The starting design is a nanobody that, as modelled, lies across both strands and helices of its target, an ASCH domain-containing protein from Nitrososphaerota. All structures and binding effects described here are computed predictions rather than measurements.

Target sequence: MRRIIRFKPEYLDLILKGLKTSTIRPGDGGEYAKELILTDGNRRIAAELLAVEVMTLREAVNTRYRLEGYSSPEELYQSIKKIYNSLGPDDPVTIIHFDPKT

Starting nanobody: QVQLVESGGGLVQAGGSLRLSCAASGYTSGIINSGWFRQAPGKEREGVAAMSARSGATLYADSVKGRFTISRDKGKNTVYLQMDSLKPEDTATYYCAAIALEGRFQASLHWGQGTQVTVSS

The two are predicted to dock like this:
């Protein structure tokens, strides 16, 4: 069974360049599939699920921002707030680590 | 009981080099990502370099690109940070970090205790 993960086109560009190897989603875990499809609506990339982590948004932005393709925790935090405007720093998030099949 | 042990820190003059090592043990299913963070007095901890265990792909802070190189041994049990052309602003405590699998997909971040790097002018 495969899970589809949607990204903005610029994030898929970072993934293809090897500059983004994880994604942050609100909430505490969920159902995980070994096989992933990463998409921006036009392109589709097969990927393997490597790992899942659950932590607070605060911990995620301070420790995973480079894996998310950002140069600082603050830039990552602001990007996440634009997408999930009600998500606070003490709320749980899930970090999904993947390996694209390119 | 994942343990990360850093070594190789010390005092060095500006323009010099140091090589940090991080030995990992106590993991059961493997490490998916390793990296180095640093924290200078009065500053936030910042990511310096990261490496994917699967692909070997590397990521660097802009402030260290071209001067620092992250690498690993064949067994992927030891990760290194080669630091060249060191500057006084590189002075910090350097921490090894690793994301280790604890189950089929569940993982968590582990930290070493840190090693001091001091760059004098």
């Amino acid at each position: 069974m495969r899970r589809i993960i949607r990204f903005k086109p610029e994030y898929l560009d970072l993934i293809l360049k090897g500059l983004k190897t994880s994604t942050i989603r609100p909430g505490d875990g969920g159902e995980y599939a070994k096989e992933l499809i990463l998409t921006d609506g036009n392109r589709r990339i097969a990927a393997e699920l490597l790992a899942v982590e659950v932590m607070t948004l605060r911990e995620a932005v301070n420790t995973r921002y480079r894996l998310e393709g950002y140069s600082s925790p603050e830039e990552l935090y602001q990007s996440i707030k634009k997408i999930y405007n009600s998500l606070g720093p003490d709320d749980p998030v899930t970090i999904i680590h993947f390996d694209p099949k390119t | 009981q994942v343990q990360l042990v850093e070594s190789g820190g010390g005092l060095v003059q500006a323009g010099g080099s140091l090589r940090l090592s991080c030995a990992a043990s106590g993991y059961t299913s493997g490490i998916i990502n390793s990296g180095w963070f640093r924290q200078a007095p009065g500053k936030e901890r910042e990511g310096v370099a990261a490496m994917s265990a699967r692909s070997g792909a590397t990521l660097y802070a802009d402030s260290v690109k071209g001067r620092f190189t992250i690498s690993r041994d064949k067994g992927k049990n030891t990760v290194y940070l080669q630091m060249d052309s060191l500057k006084p602003e590189d002075t910090a405590t350097y921490y090894c970090a690793a994301i280790a699998l604890e189950g089929r997909f569940q993982a968590s971040l582990h930290w070493g205790q840190g090693t001091q790097v001091t760059v004098s002018s």

Residues are numbered consecutively along each chain, without an antibody numbering scheme. In the binder's CDR3, Phe105 and Ala107 form backbone hydrogen bonds with the target's strand residue Val52. In CDR1, Ile32 and Asn33 rest against target His97 and Leu67. Arg54 of CDR2 forms salt bridges with target Glu48 and Asp99, while the framework meets the target helix carrying Thr63 and Arg66. Every replacement is made in the binder, and each variant is compared with the parent sequence, the best design up to that point.

With p.Arg54Met in CDR2, predicted affinity decreases. Methionine lies against target Leu50 and Asp99 but, being uncharged, cannot keep either of arginine's salt bridges. This suggests that the acidic patch favors a positive partner.

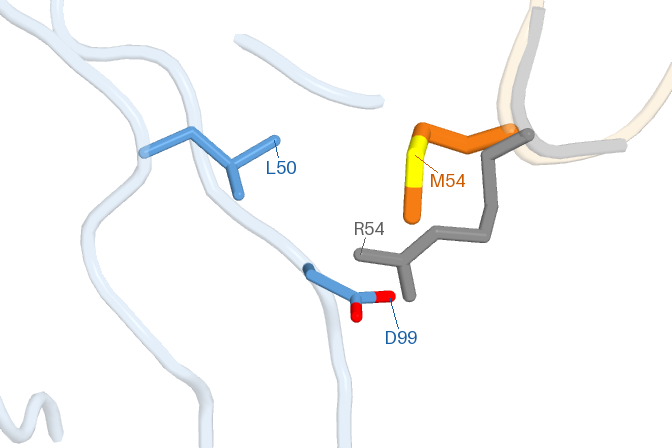
The p.Arg54Met site near target Leu50 and Asp99, with the old binder overlaid on the new pose; in the close-ups, old side chains are gray, new ones orange and target residues blue. These views use one predicted model apiece and draw its polar contacts as dashes; the text follows the consensus of the predictions, so the two can differ.

The CDR3 pair p.Phe105His and p.Leu109Phe comes out far behind in the prediction. The model no longer places the binder with confidence. Phe105 had rested against target Lys34 and Leu49, and Leu109 against target Thr63 and Arg64. A more polar ring at the first site or extra bulk at the second could be responsible.

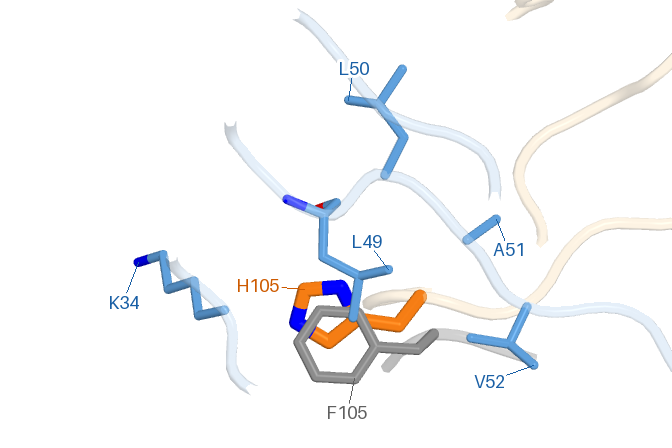
The p.Phe105His site with target Lys34 and Leu49 through Val52.

Predicted affinity increases with p.Ser52Asn in CDR2. Serine had no stable partner, whereas the longer asparagine reaches target Thr21 with a hydrogen bond. That new link plausibly outweighs the loss of the salt bridge to target Glu48 and of two CDR3 backbone hydrogen bonds. This variant becomes the parent sequence.

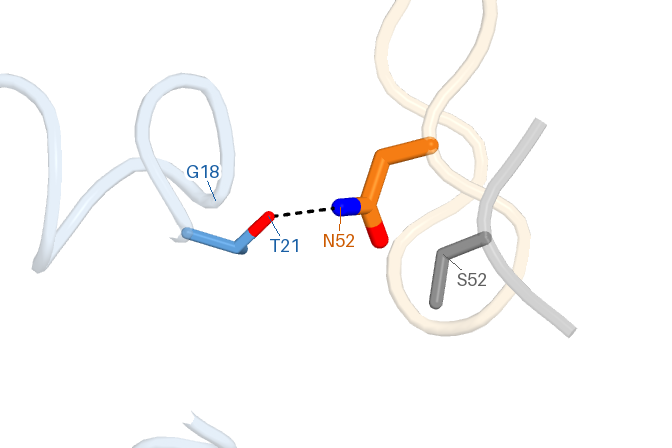
The p.Ser52Asn site with target Gly18 and Thr21.

After p.Ala107Asp in CDR3, the nanobody is much less likely to bind, by the model. Alanine sat against target Glu53, and aspartate would bring a second negative charge there. Repulsion or crowding may be why no reliable pose emerges.

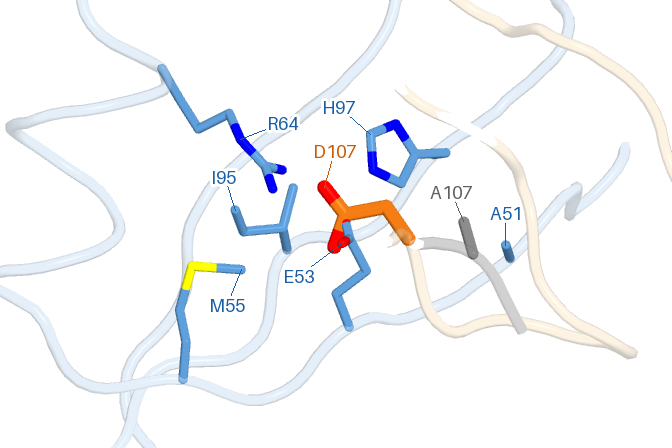
The p.Ala107Asp variant overlaid on the earlier pose, near target Ala51, Glu53, Arg64 and His97.

The variant p.Arg54Lys comes out ahead in the prediction. Lysine keeps the salt bridge to target Asp99, consistent with a preference for positive charge here. It also gives up arginine's contact with target Leu50 and sits near the similarly charged target Lys101, so the contacts do not explain the gain. Lys54 joins Asn52 in the parent sequence.

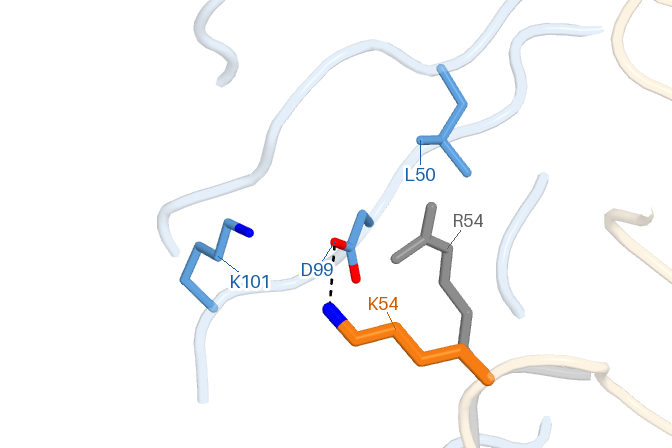
The p.Arg54Lys site with target Leu50, Asp99 and Lys101.

Combining p.Ala57Leu and p.Leu59Asp in CDR2 sharply decreases predicted affinity. Leu57 extends alanine's contact with target Leu19 to Gly18, and Asp59 adds a salt bridge to target Arg66, which leucine only leaned against. Meanwhile, binder Ser55 loses its hydrogen bond to the backbone of target Gly18. The loop may be displaced, though neither replacement can be singled out.

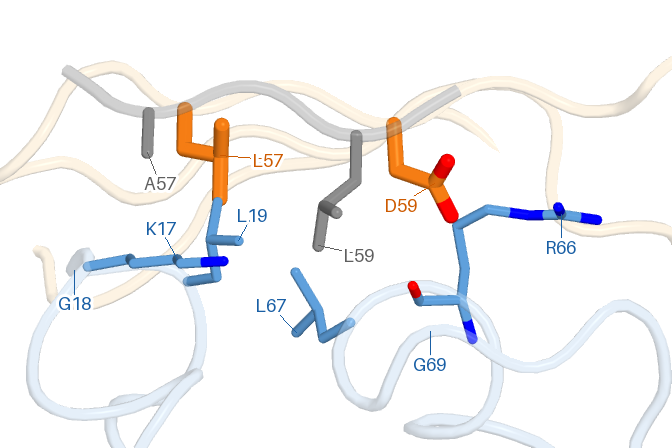
The p.Ala57Leu and p.Leu59Asp sites with target Gly18, Leu19, Arg66 and Leu67.

In CDR3, p.Phe105Trp falls far behind in the prediction. Tryptophan keeps phenylalanine's contacts with target Lys34 and Leu49 and the backbone bond to target Val52. The double ring may fit less comfortably, but the contacts themselves reveal no cause.

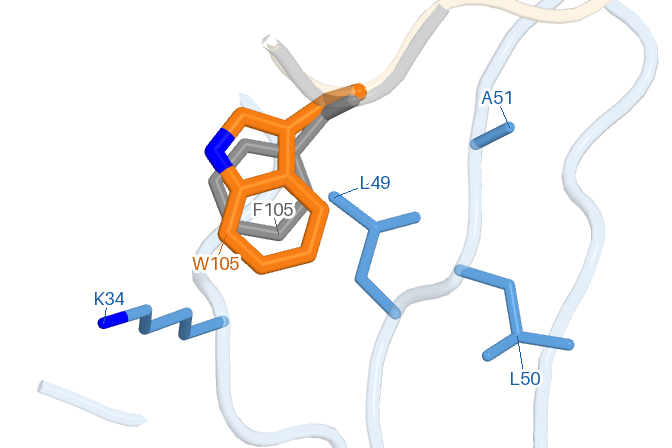
The p.Phe105Trp site with target Lys34, Leu49, Leu50 and Ala51.

Together, p.Ala107Lys and p.Ser108His make binding far less likely, by the model. The original small residues both lay by target Glu53, serine only grazing it. Lysine could in principle pair with that glutamate, yet the pose becomes uncertain, perhaps because one or both larger side chains lack room.

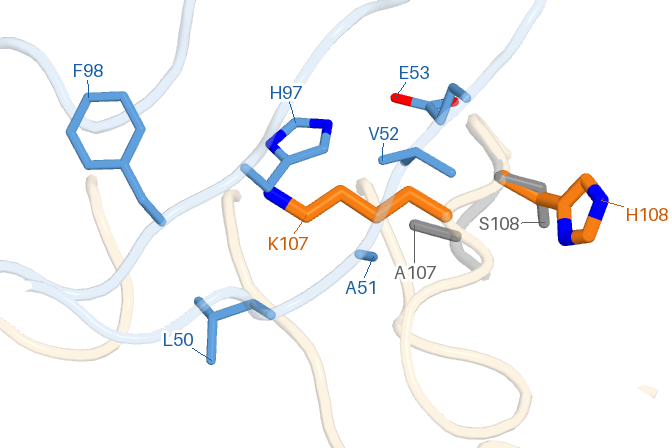
The p.Ala107Lys and p.Ser108His variant overlaid on the earlier pose, near target Val52, Glu53 and His97.

With p.Leu59Glu, predicted affinity is essentially unchanged. Glutamate lies along target Arg66 as leucine did and also reaches Gly69, without forming a salt bridge. A negative charge is thus tolerated at this position, and the parent sequence stays as it is.

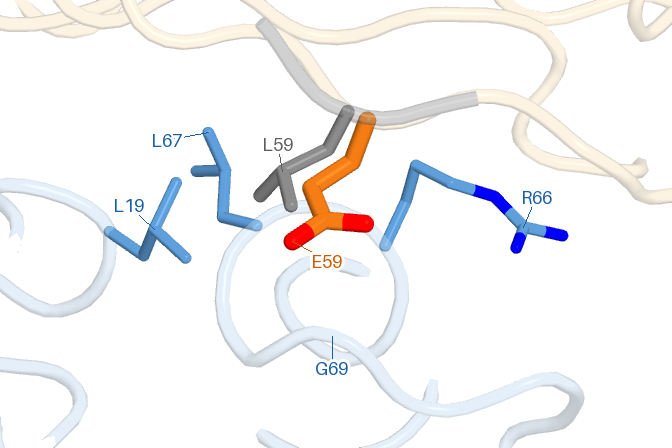
The p.Leu59Glu site with target Leu19, Arg66, Leu67 and Gly69.

On its own, p.Ser108Phe brings a large decrease in predicted affinity. Serine made only glancing contact with target Glu53, yet with phenylalanine the model cannot settle on a placement. A residue that contributes little contact may still matter for the loop's shape or clearance.

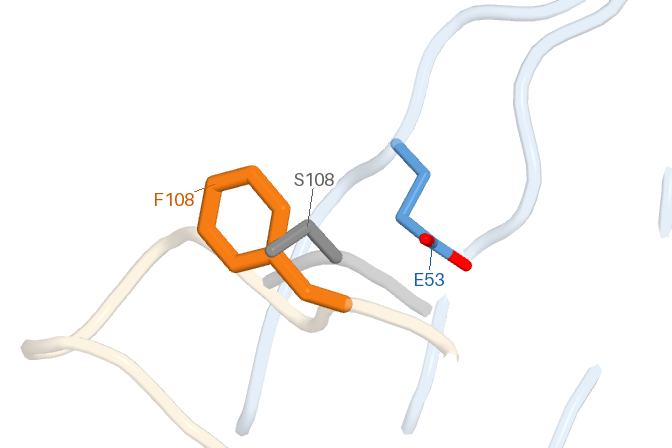
The p.Ser108Phe site with target Glu53.

Next door, p.Ala107Tyr finishes far behind in the prediction. With a ring in place of the methyl group that met target Glu53, there is no dependable pose. Acidic, aromatic and (in a pair) basic replacements have all fared badly here, which points to size more than charge.

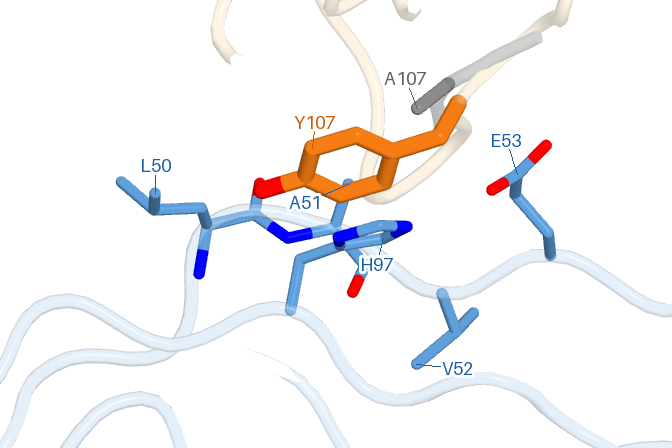
The p.Ala107Tyr variant overlaid on the earlier pose, near target Ala51, Val52, Glu53 and His97.

The CDR2 replacement p.Ala50Asn leaves the nanobody much less likely to bind, by the model. Alanine brushed target Leu67, and asparagine adds only a faint contact with Arg66. Although Lys54 gains a salt bridge to target Glu48, binder Asn52 and Ser55 lose their hydrogen bonds to target Thr21 and Gly18. The larger, polar residue seems to disturb its neighbors.

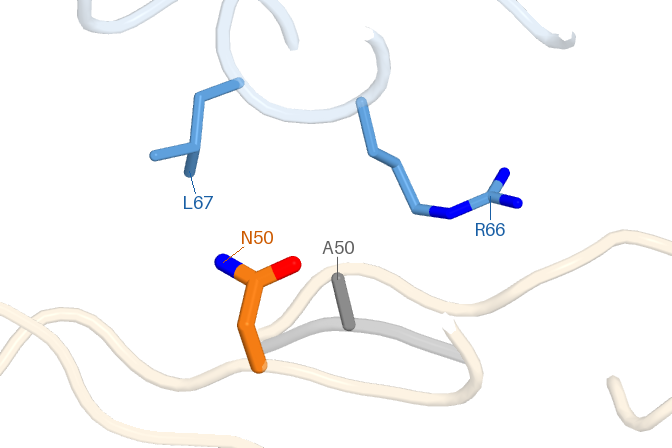
The p.Ala50Asn site with target Arg66 and Leu67.

Predicted affinity decreases steeply with the reversion p.Asn52Ser. The hydrogen bond to target Thr21 disappears, the pose shifts, and binder Ser55 lets go of target Gly18. Lys54 again picks up target Glu48, evidently without compensating. This supports the idea that Asn52 holds CDR2 in position.

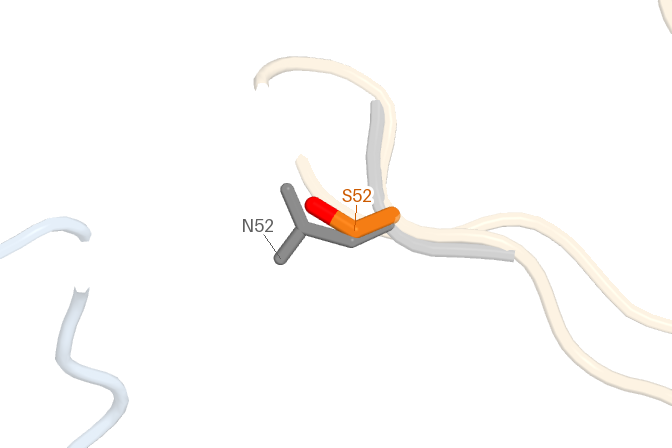
The p.Asn52Ser site, with the old binder overlaid on the new pose and no target residue near enough to draw.

In CDR1, p.Ile32Tyr comes out well behind in the prediction, by a wide margin. Tyrosine keeps isoleucine's contact with target His97, adds a hydrogen bond to it and reaches Leu50. However, binder Phe37 and Ile99 lose touch with target Thr63 and Arg64, so the bulky ring may ease the binder away from that helix.

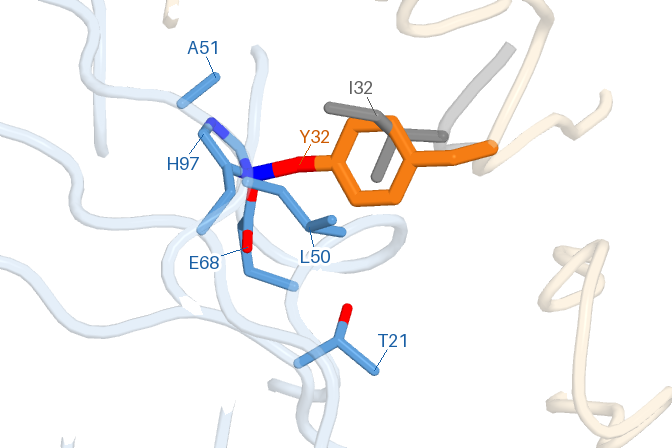
The p.Ile32Tyr site with target Thr21, Leu50 and His97.

The variant p.Leu59Tyr runs about level with the parent sequence in the prediction. Tyrosine retains the contact with target Arg66, adds Leu67 and hydrogen-bonds to the backbone of Leu19, while binder Ala57 loses its contact with that leucine. Position 59 appears permissive, and Leu59 is kept.

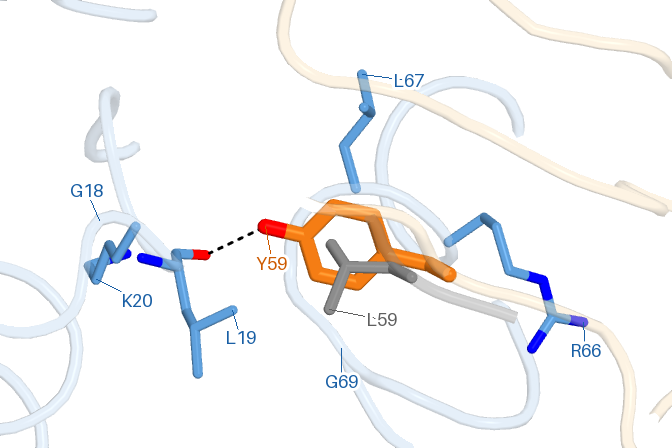
The p.Leu59Tyr site with target Leu19, Arg66 and Leu67.

For p.Ile99Met in CDR3, the decrease in predicted affinity is large. Isoleucine touched target Arg64 and His97, and methionine reaches Glu53 and Leu67 as well. Binder Ala107 and Phe37, though, part from target Glu53 and Thr63. A compact, branched side chain may support the surrounding interface better than a long, flexible one.

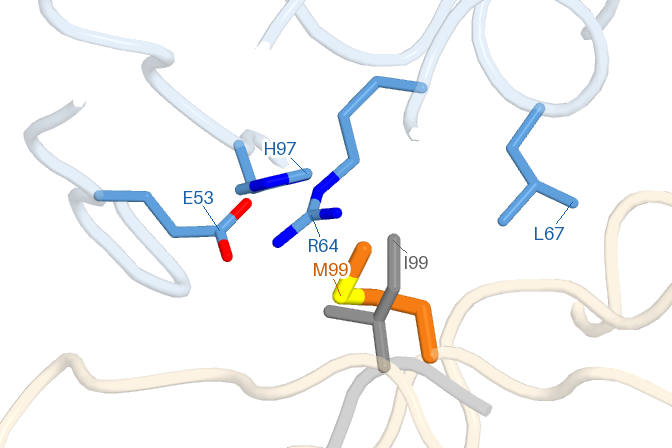
The p.Ile99Met site with target Glu53, Arg64, Leu67 and His97.

With p.Asn33Glu in CDR1 and p.Phe105Tyr in CDR3, the nanobody is more likely to bind, by the model. Glu33 keeps asparagine's contact with target Leu67 and adds a salt bridge to Arg66, while Tyr105 preserves phenylalanine's contacts. Binder Phe37 trades target Thr63 for Arg66, and the backbones of binder Gly47 and Tyr60 lose their hydrogen bonds to that arginine. The salt bridge is a plausible source of the gain, but neither replacement is tested alone. Both are carried forward.

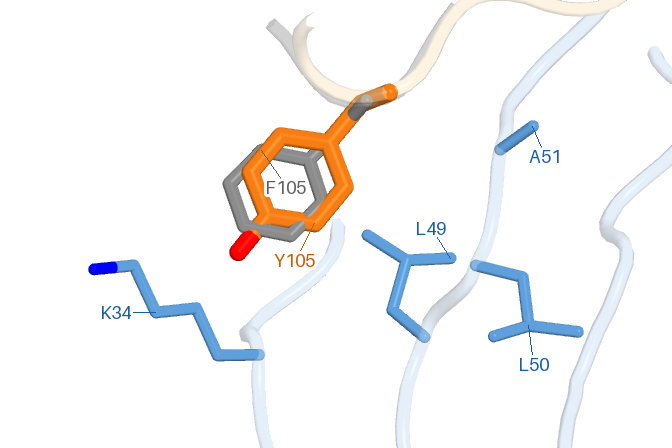
The p.Phe105Tyr site with target Lys34, Leu49, Leu50 and Ala51.

This last variant is the best overall and comes out far ahead of the starting design in the prediction, with a confidently modelled interface. It carries p.Asn33Glu, p.Ser52Asn, p.Arg54Lys and p.Phe105Tyr.

Final nanobody: QVQLVESGGGLVQAGGSLRLSCAASGYTSGIIESGWFRQAPGKEREGVAAMNAKSGATLYADSVKGRFTISRDKGKNTVYLQMDSLKPEDTATYYCAAIALEGRYQASLHWGQGTQVTVSS

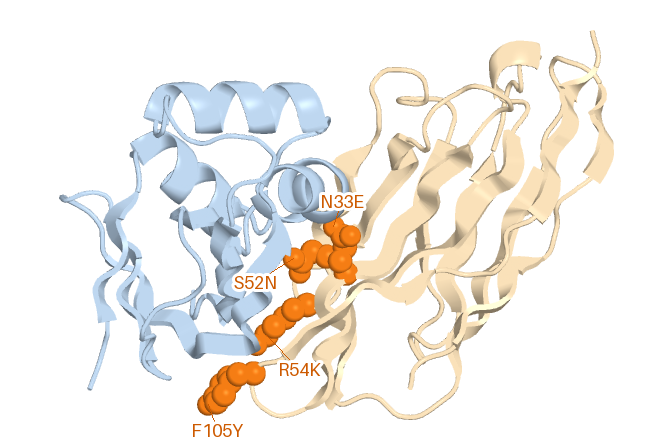
The final complex, with the target pale blue, the binder pale orange and side chains that differ from the start shown as orange spheres.

Against this target, the predictions favor a CDR2 anchored by polar contacts: Asn52 to target Thr21, Ser55 to the backbone of target Gly18, and a positive residue at 54, preferably lysine, to target Asp99. Around target Arg66 and Leu67, they favor isoleucine at binder positions 32 and 99 and alanine at 50. Along the target's strand, they favor a single six-membered ring at binder position 105, against target Lys34 and Leu49, with its backbone bonded to Val52. Glu33 facing target Arg66 and Tyr105 are supported as a pair. Binder position 59 accepts leucine, glutamate or tyrosine about equally.

The predictions argue against enlarging binder Ala107 or Ser108 beside target Glu53, putting tryptophan at 105, or removing the charge at 54. They also discourage adding local contacts at the expense of neighboring ones, as seen with the larger residues tried at binder positions 32, 50 and 99.